# Changing an antibody against a DM2 domain protein

The starting design is an antibody Fv, a pair of heavy-chain and light-chain variable domains, set against a DM2 domain-containing protein from Vitrella brassicaformis.

Target sequence: MAAAAAAKKVGGLHKAMQLSPALASFMGRKQASRIDVNKAIWAHIKQNNLQKEKELRTILPDAQLKPLLSDREELNMFELPRELNKHFTKLPEADK

Starting design: VH: QVQLQQSGPELVRPGVSVKISCKGSGYEGINESMHWVKQSHAKSLEWIGVFEFGIDLINYNQKFKGRATMTVDKSSSTAYMELARLTSEDSAIYYCAREVLDFLDDELIWYWGQGTSVTVSS VL: DIVLTQSPASLAVSLGQRATISCRASESLKSGRGTLLNWFQQKPGQPPKLLISAASTRASGVPARFIGSGSGTDFSLNIHPVEEDDTAMYFCQQYKRLRSTFGGGTKLEIK

Folding the sequences together gives this model.
């Protein structure tokens, strides 16, 4: 069976987060989960052919992605979480 | 801890197909992929293909293209690899292996199934 | 396809000494700021286990005596001091491309 650690990590990835201004502009909304952001980033990468030829795990950011990715000209896909995590802040606990 | 449970040993005749299952959990995560790997009698590892879950990308080793088919049933958290037109050279141990980039901990993790022995008797 | 050539194919090392395993890639494994090479350990009767990612990053729970190094096309795995539990096959793997490949493996024995 799946480990409890895997279930915990999946639950955390669905949690709504406050987005940085740059990421909110890209997403078109002020809050989203890490999973929602990752899906949108990859949809953009594929739609705009931002993967390096013959090296599909290498990303060549365009003008829309560079503000999210430290203005990098090239990064591997395993660098994406580290870069994107800079753009999330926990939402305040429910205040009324 | 994530565990991958593979289907049991197969003893088959040449010319038939075998379909190996690999049951895990949560194949809906980001930055995850499932690999299939053949290990022959000489202990060498030969990559068969990969399914990248986050981007729904499938890529096969050219040697296995047209014979190997990888699929995923997300509702049952089970990945499959079917290998067609078996010969004695296909006798080997077959592994599923899940590559995970842990978004929260920024760590690359690999989980391997226990292996499925396939014996093709001539 | 990127070809990985491991050497030696077999290595016998005295307990407490250093084992060095090399892996040469047919092209650079650099992508962005990373070098996309893994080292796996496979003990007898077990599936492989990740030791090192990104050429030099130890996986969680891997002892500090396992040191990966190298960049570009030339890589090594150093094990120092070698312990009896280190008897295994060791494989390098490139993951720069989706069409991943493995080195031929190195059998380490404690003499």

Residues are numbered sequentially along each chain, not by an antibody scheme. All structures and changes in binding described here are computed, not measured.

The heavy-chain CDR-H3 loop lies against the target's helices, touching Leu13, Arg34, Phe78 and Pro81 and forming salt bridges with Lys9 and Arg82. Heavy-chain Glu52 and Glu99 pair with target Arg57. The light chain mainly meets the target's loops, around Glu55, Thr58 and Asn76. Each new design is built on, and compared with, the best so far, called the working design.

## 1. Light-chain Ser31Ala and Tyr95Trp

How does a design with light-chain Ser31Ala and Tyr95Trp fare against the target? It is predicted to fare far worse than the starting design.

Light-chain Ser31 hydrogen-bonds to target Thr58 and, through its backbone, to Asn76. Light-chain Tyr95 rests on target Phe78 and makes a backbone hydrogen bond to Arg57. Alanine lacks the serine hydroxyl and tryptophan needs more room, so either could be responsible. The new complex cannot be modelled reliably.

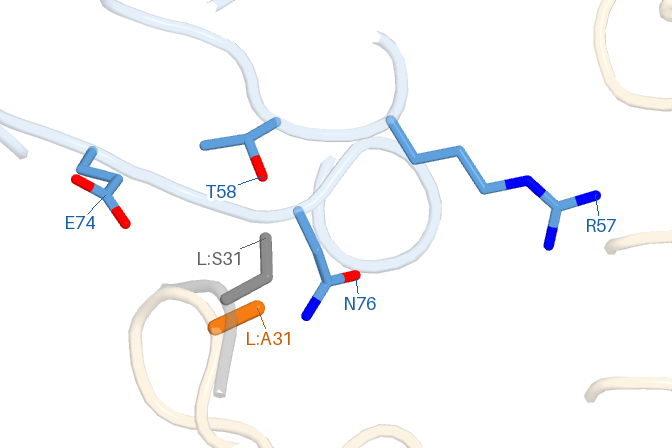
Light-chain Ser31Ala near target Arg57, Thr58, Glu74 and Asn76, with the old side chain gray, the new one orange and the target blue. Only one of the repeated predictions is pictured each time, with dashes for its possible hydrogen bonds; some don't hold up in repeat predictions, and the text doesn't count them.

## 2. Heavy-chain Leu101Asn and light-chain Lys96Glu

What do heavy-chain Leu101Asn and light-chain Lys96Glu do to binding? They are predicted to impair it severely.

Heavy-chain Leu101 covers target Phe78 and Pro81, a nonpolar patch ill suited to asparagine. Light-chain Lys96 forms a salt bridge with target Glu55, which a glutamate would repel. Both are plausible causes, but no trustworthy arrangement of the complex emerges.

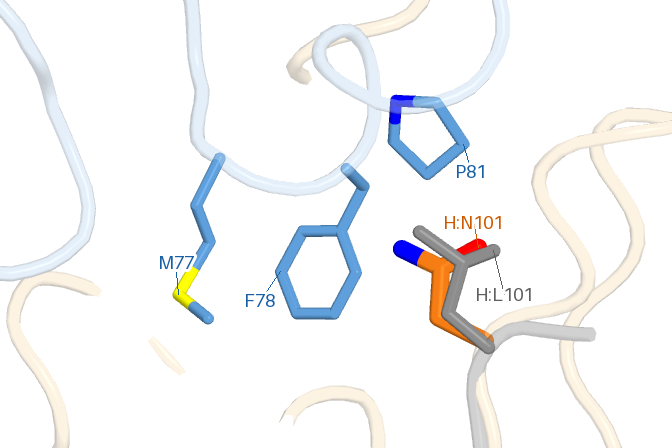
Heavy-chain Leu101Asn, laid onto the earlier design's pose, near target Met77, Phe78 and Pro81.

## 3. Heavy-chain Asn31Ile and light-chain Leu36Tyr

Would heavy-chain Asn31Ile with light-chain Leu36Tyr strengthen the grip? No, predicted binding stays roughly where it is, and neither change is kept.

Heavy-chain Asn31 only grazes the target, whereas isoleucine settles against its hydrophobic Met77 and Phe78. Light-chain Tyr36 touches target Asn76 and Phe78, as leucine does. Nearby, light-chain Ser31 and Gly32 lose their backbone hydrogen bonds to target Asn76 and Glu74, though Ser31 finds another bond to Asn76. Gains and losses may cancel.

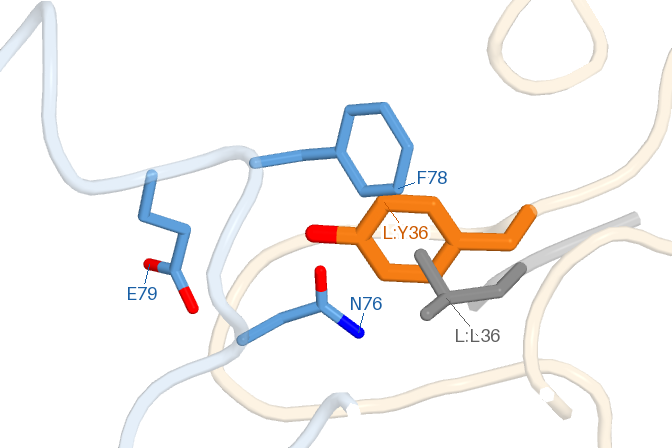
Light-chain Leu36Tyr near target Asn76, Phe78 and Glu79.

## 4. Heavy-chain Leu104Tyr and light-chain Arg97Gln

Do heavy-chain Leu104Tyr and light-chain Arg97Gln make a better, worse or equivalent binder? The prediction is a better binder, and this becomes the working design.

Heavy-chain Tyr104 keeps the leucine's contacts with target Leu13 and Arg34, reaches Lys9, and hydrogen-bonds to the backbone of Gly12 and Leu13. A ring tipped with a hydroxyl can both cover a surface and bond to it. Light-chain Gln97 gives up the arginine's hydrogen bond to the backbone of target Lys54, but also removes a positive charge near Lys54 and Arg57. Either change could contribute.

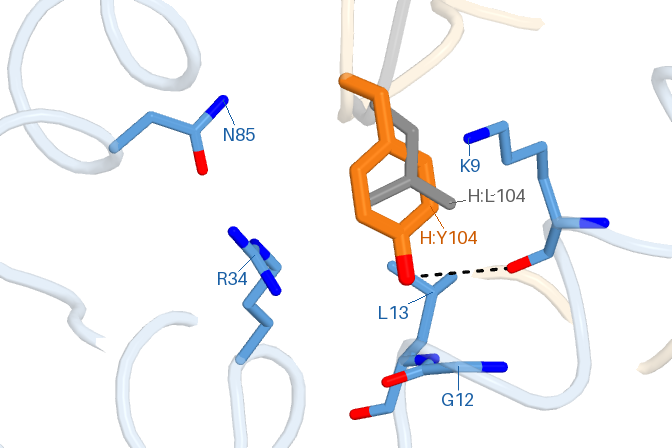
Heavy-chain Leu104Tyr near target Lys9, Gly12, Leu13, Arg34 and Asn85.

## 5. Heavy-chain Glu52Tyr and light-chain Ser31Asn

Would heavy-chain Glu52Tyr with light-chain Ser31Asn hurt the grip? Yes, binding is expected to weaken greatly.

Tyrosine cannot replace the salt bridge from heavy-chain Glu52 to target Arg57. Asparagine is polar, but may not reproduce the smaller serine's fit against target Thr58 and Asn76. The antibody's placement is too uncertain to show new contacts.

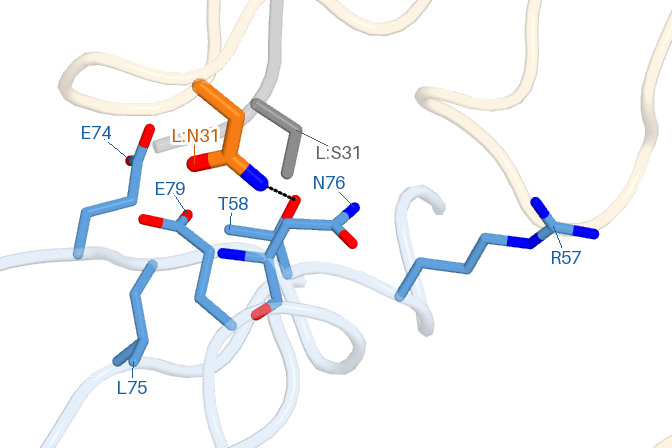
Light-chain Ser31Asn near target Arg57, Thr58, Glu74, Leu75, Asn76 and Glu79.

## 6. Heavy-chain Asp106Glu and light-chain Leu36Ile

How do heavy-chain Asp106Glu and light-chain Leu36Ile compare with the working design? They are predicted to fare much worse.

Heavy-chain Asp106 holds target Arg82 through a salt bridge and a hydrogen bond to its backbone. The longer glutamate loses both, lying against Pro81 and Arg82 and bonding to Asn85 instead. Light-chain Ile36 still touches target Asn76 and Phe78, but branches closer to the backbone than leucine. Either change in shape may be costly.

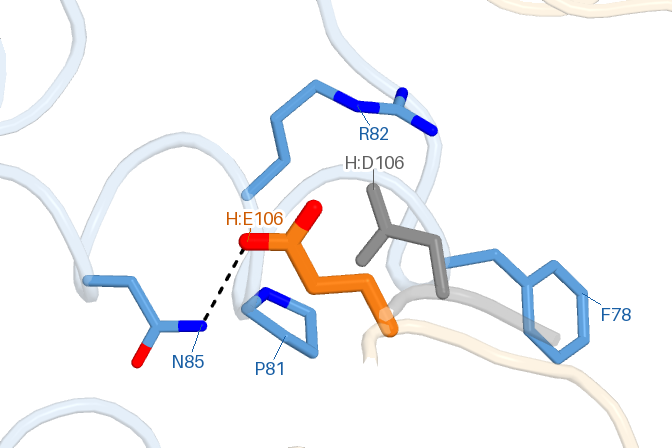
Heavy-chain Asp106Glu near target Phe78, Pro81, Arg82 and Asn85.

## 7. Heavy-chain Asp56Gly

What does heavy-chain Asp56Gly do to binding? It has essentially no predicted effect and is not kept.

This CDR-H2 aspartate only brushes target Lys46, and glycine makes no lasting contact. Opposite charges so loosely associated apparently contribute little.

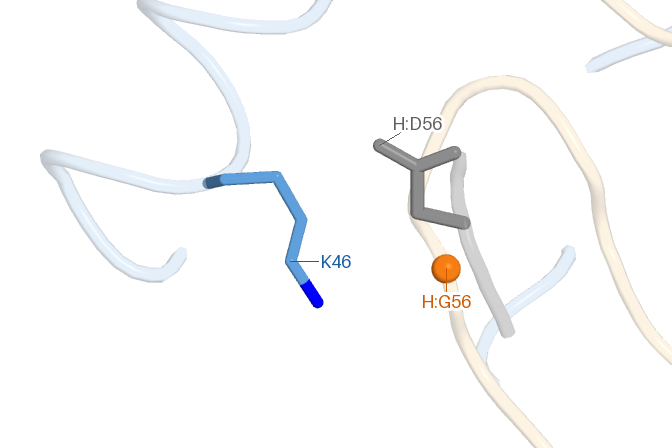
Heavy-chain Asp56Gly near target Lys46.

## 8. Heavy-chain Leu101Val and light-chain Tyr95Phe

Would heavy-chain Leu101Val with light-chain Tyr95Phe tighten the grip? No, the modelled grip is far weaker.

Heavy-chain Val101 still meets target Phe78 and Pro81, and light-chain Phe95 keeps the tyrosine's contacts with Phe78 and Arg57. Elsewhere, heavy-chain Tyr104 loses its hydrogen bond to the backbone of target Leu13. Trimming both side chains may loosen the fit around Phe78, but the contacts do not explain so large a drop.

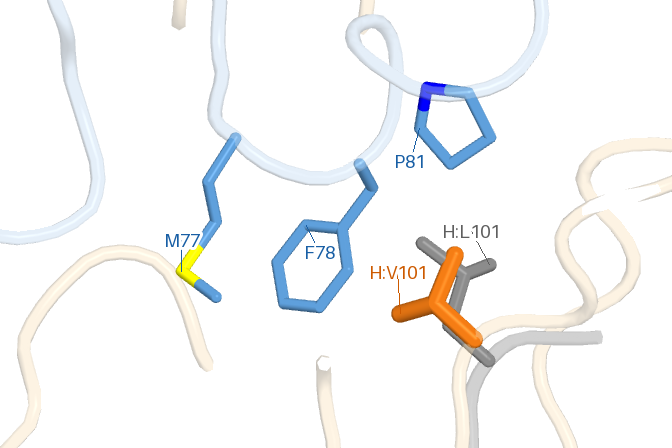
Heavy-chain Leu101Val near target Met77, Phe78 and Pro81.

## 9. Heavy-chain Leu57Thr and light-chain Lys96Arg

Do heavy-chain Leu57Thr and light-chain Lys96Arg give a better, worse or equivalent binder? They give a much worse one in the prediction.

Heavy-chain Leu57 makes a hydrophobic contact with target Leu56 that threonine loses. Light-chain Arg96 keeps the lysine's charge but not its salt bridge to target Glu55, suggesting that geometry also matters there. Backbone hydrogen bonds from heavy-chain Ile55 to target Lys46 and from light-chain Gly32 to target Glu74 disappear too.

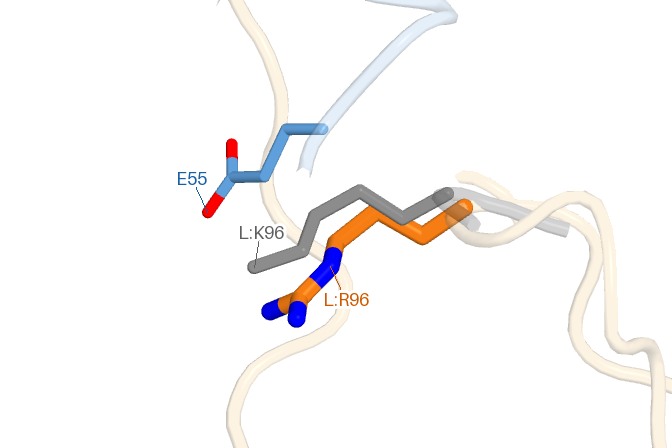
Light-chain Lys96Arg near target Glu55.

## 10. Heavy-chain Ile55Val and light-chain Ser31Asn

Would heavy-chain Ile55Val with light-chain Ser31Asn harm the grip? Yes, predicted binding falls sharply.

Heavy-chain Ile55 leans on target Trp42 and Lys46, and valine offers less surface. Again the complex has no dependable model, as in designs 1 and 5, which also replace light-chain Ser31. That pattern points to the serine, although it is never changed alone.

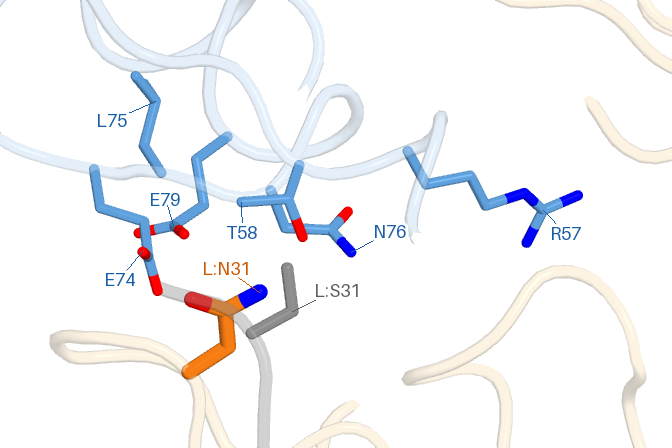
Light-chain Ser31Asn beside target Arg57, Thr58, Glu74, Leu75, Asn76 and Glu79.

## 11. Light-chain Leu36Phe

How does light-chain Leu36Phe fare against the target? It is predicted to fare far worse than the working design.

The ring keeps the leucine's contacts with target Asn76 and Phe78, but light-chain Ser31 and Gly32 lose their hydrogen bonds to target Thr58, Asn76 and Glu74. The change appears to unsettle CDR-L1. Bulk alone is an incomplete explanation, since tyrosine is tolerated in design 3, where another change accompanies it and Ser31 stays bonded to the target.

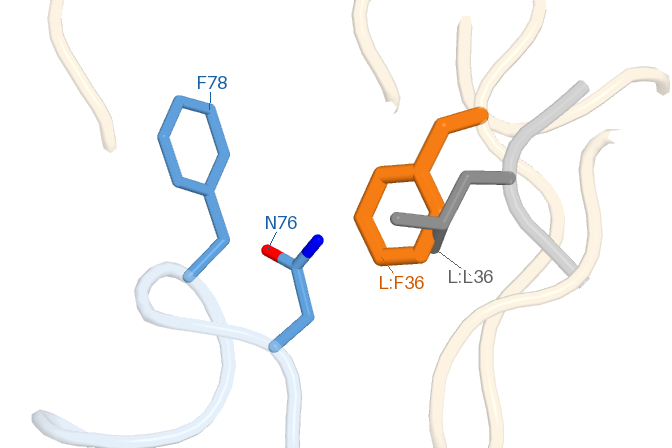
Light-chain Leu36Phe near target Asn76 and Phe78.

## 12. Heavy-chain Ile55Arg and Phe103Leu

What do heavy-chain Ile55Arg and Phe103Leu do to binding? They are predicted to improve it, and both enter the working design.

Heavy-chain Arg55 stays against target Trp42 and reaches Met77, though its contacts with Lys46 are absent in this model. Arginine's long, flat-ended side chain can suit an aromatic neighbour. Heavy-chain Leu103 gives up the phenylalanine's contacts with target Arg34 and Pro81, but keeps Leu13, Asn38 and the backbone hydrogen bond to Asn85. A smaller residue may seat the loop better, but the credit belongs to the pair.

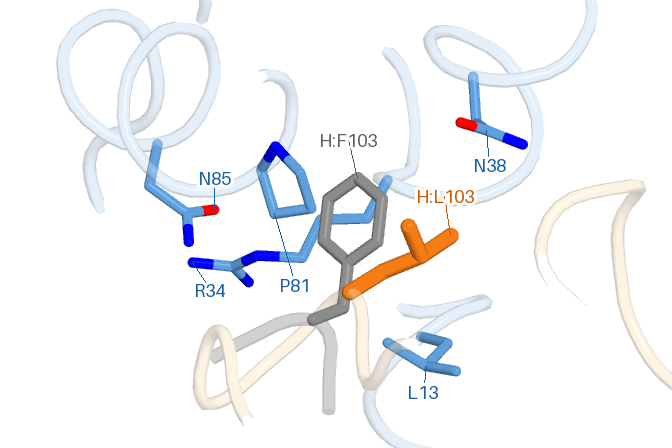
Heavy-chain Phe103Leu near target Leu13, Arg34, Asn38, Pro81 and Asn85.

## 13. Heavy-chain Asp105Thr

Would heavy-chain Asp105Thr strengthen the grip? Yes, predicted binding is stronger, and this becomes the working design.

The aspartate only skims target Lys9, and threonine has no persistent contact, so the interface does not explain the gain. Removing a charge from the acidic CDR-H3 loop may help it hold a suitable shape.

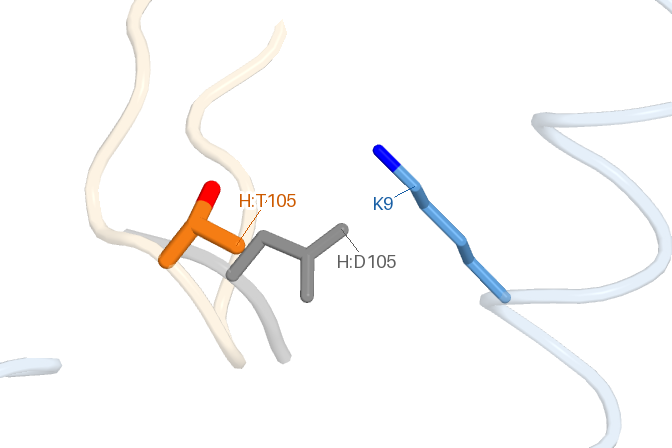
Heavy-chain Asp105Thr near target Lys9.

## 14. Heavy-chain Leu101Ile and Asp106Gly

Is a design with heavy-chain Leu101Ile and Asp106Gly better, worse or equivalent? Its predicted binding is about equivalent, so the working design stands.

Heavy-chain Ile101 keeps the hydrophobic contacts with target Phe78 and Pro81. Glycine loses the salt bridge to target Arg82, while heavy-chain Thr105 gains a backbone hydrogen bond to that arginine, perhaps in compensation. Heavy-chain Leu103 and Tyr104 also lose bonds to target Asn85 and Gly12, respectively. The salt bridge seems dispensable in this setting.

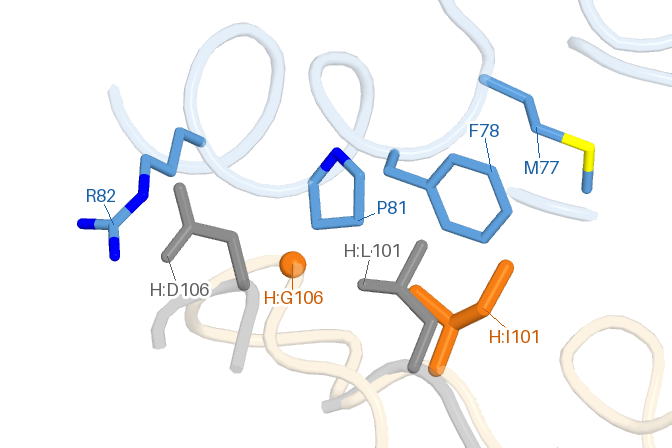
Heavy-chain Leu101Ile and Asp106Gly near target Met77, Phe78, Pro81 and Arg82.

## 15. Light-chain Tyr95Thr and Ser100Glu

Would light-chain Tyr95Thr with Ser100Glu hurt the grip? Yes, the pair is expected to weaken binding.

Light-chain Thr95 leaves target Phe78 and instead touches and hydrogen-bonds to Arg57. Light-chain Ser100 has no regular contact, and glutamate comes only loosely near target Arg57, forming no salt bridge. These polar contacts may not repay the loss of the ring against Phe78.

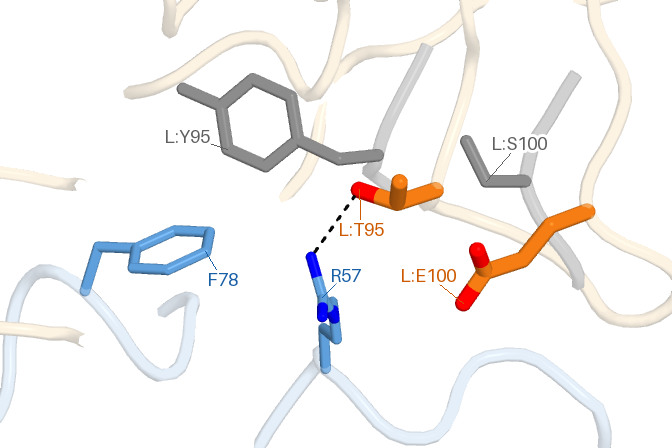
Light-chain Tyr95Thr and Ser100Glu near target Arg57 and Phe78.

## 16. Heavy-chain Val100Arg and Asp106Gly

How do heavy-chain Val100Arg and Asp106Gly fare against the working design? They are predicted to fare far worse.

Neither valine nor arginine at heavy-chain position 100 holds a contact with the target, and glycine again gives up the salt bridge to target Arg82. Hydrogen bonds to target Asn85, Thr58 and Glu74 vanish too. Since design 14 tolerates the glycine, the arginine may be distorting the loop, although that design also carries heavy-chain Ile101.

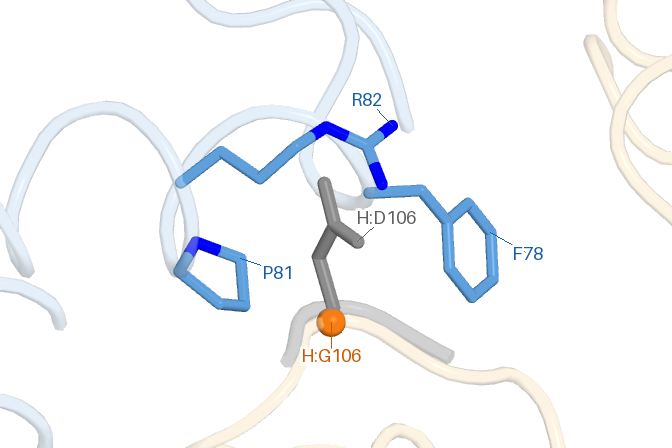
Heavy-chain Asp106Gly near target Phe78, Pro81 and Arg82.

## What the predictions favor

Design 13 is the best overall, with a confidently modelled interface and far better predicted binding than the start. It carries heavy-chain Ile55Arg, Phe103Leu, Leu104Tyr and Asp105Thr, with light-chain Arg97Gln.

Final design: VH: QVQLQQSGPELVRPGVSVKISCKGSGYEGINESMHWVKQSHAKSLEWIGVFEFGRDLINYNQKFKGRATMTVDKSSSTAYMELARLTSEDSAIYYCAREVLDLYTDELIWYWGQGTSVTVSS VL: DIVLTQSPASLAVSLGQRATISCRASESLKSGRGTLLNWFQQKPGQPPKLLISAASTRASGVPARFIGSGSGTDFSLNIHPVEEDDTAMYFCQQYKQLRSTFGGGTKLEIK

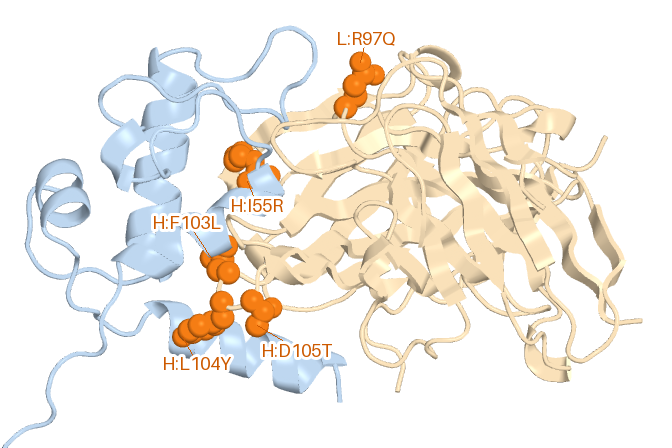
The whole final complex, with the target pale blue, the antibody pale orange and side chains that differ from the start as orange spheres.

The predictions favor hydrophobic cover around target Phe78: leucine or isoleucine at heavy-chain 101, leucine at heavy-chain 108 and light-chain 36, and tyrosine at light-chain 95. Near target Leu13 they favor heavy-chain Leu103 and a Tyr104 that bonds to the target's backbone. Heavy-chain Arg55 suits target Trp42 and Met77, and neutral threonine beats aspartate at heavy-chain 105.

The favored charge pairs are heavy-chain Glu52 and Glu99 with target Arg57, heavy-chain Asp102 with target Lys9, and light-chain Lys96 with target Glu55. Heavy-chain Asp106 pairs with target Arg82 but appears less essential. Light-chain position 31 seems to need its small, hydrogen-bonding serine.

The clearest change to avoid is light-chain Leu36Phe. With less certainty, because the changes come in pairs, the predictions also discourage replacing light-chain Ser31 or Lys96, trimming the side chains around target Phe78, and placing arginine at heavy-chain 100.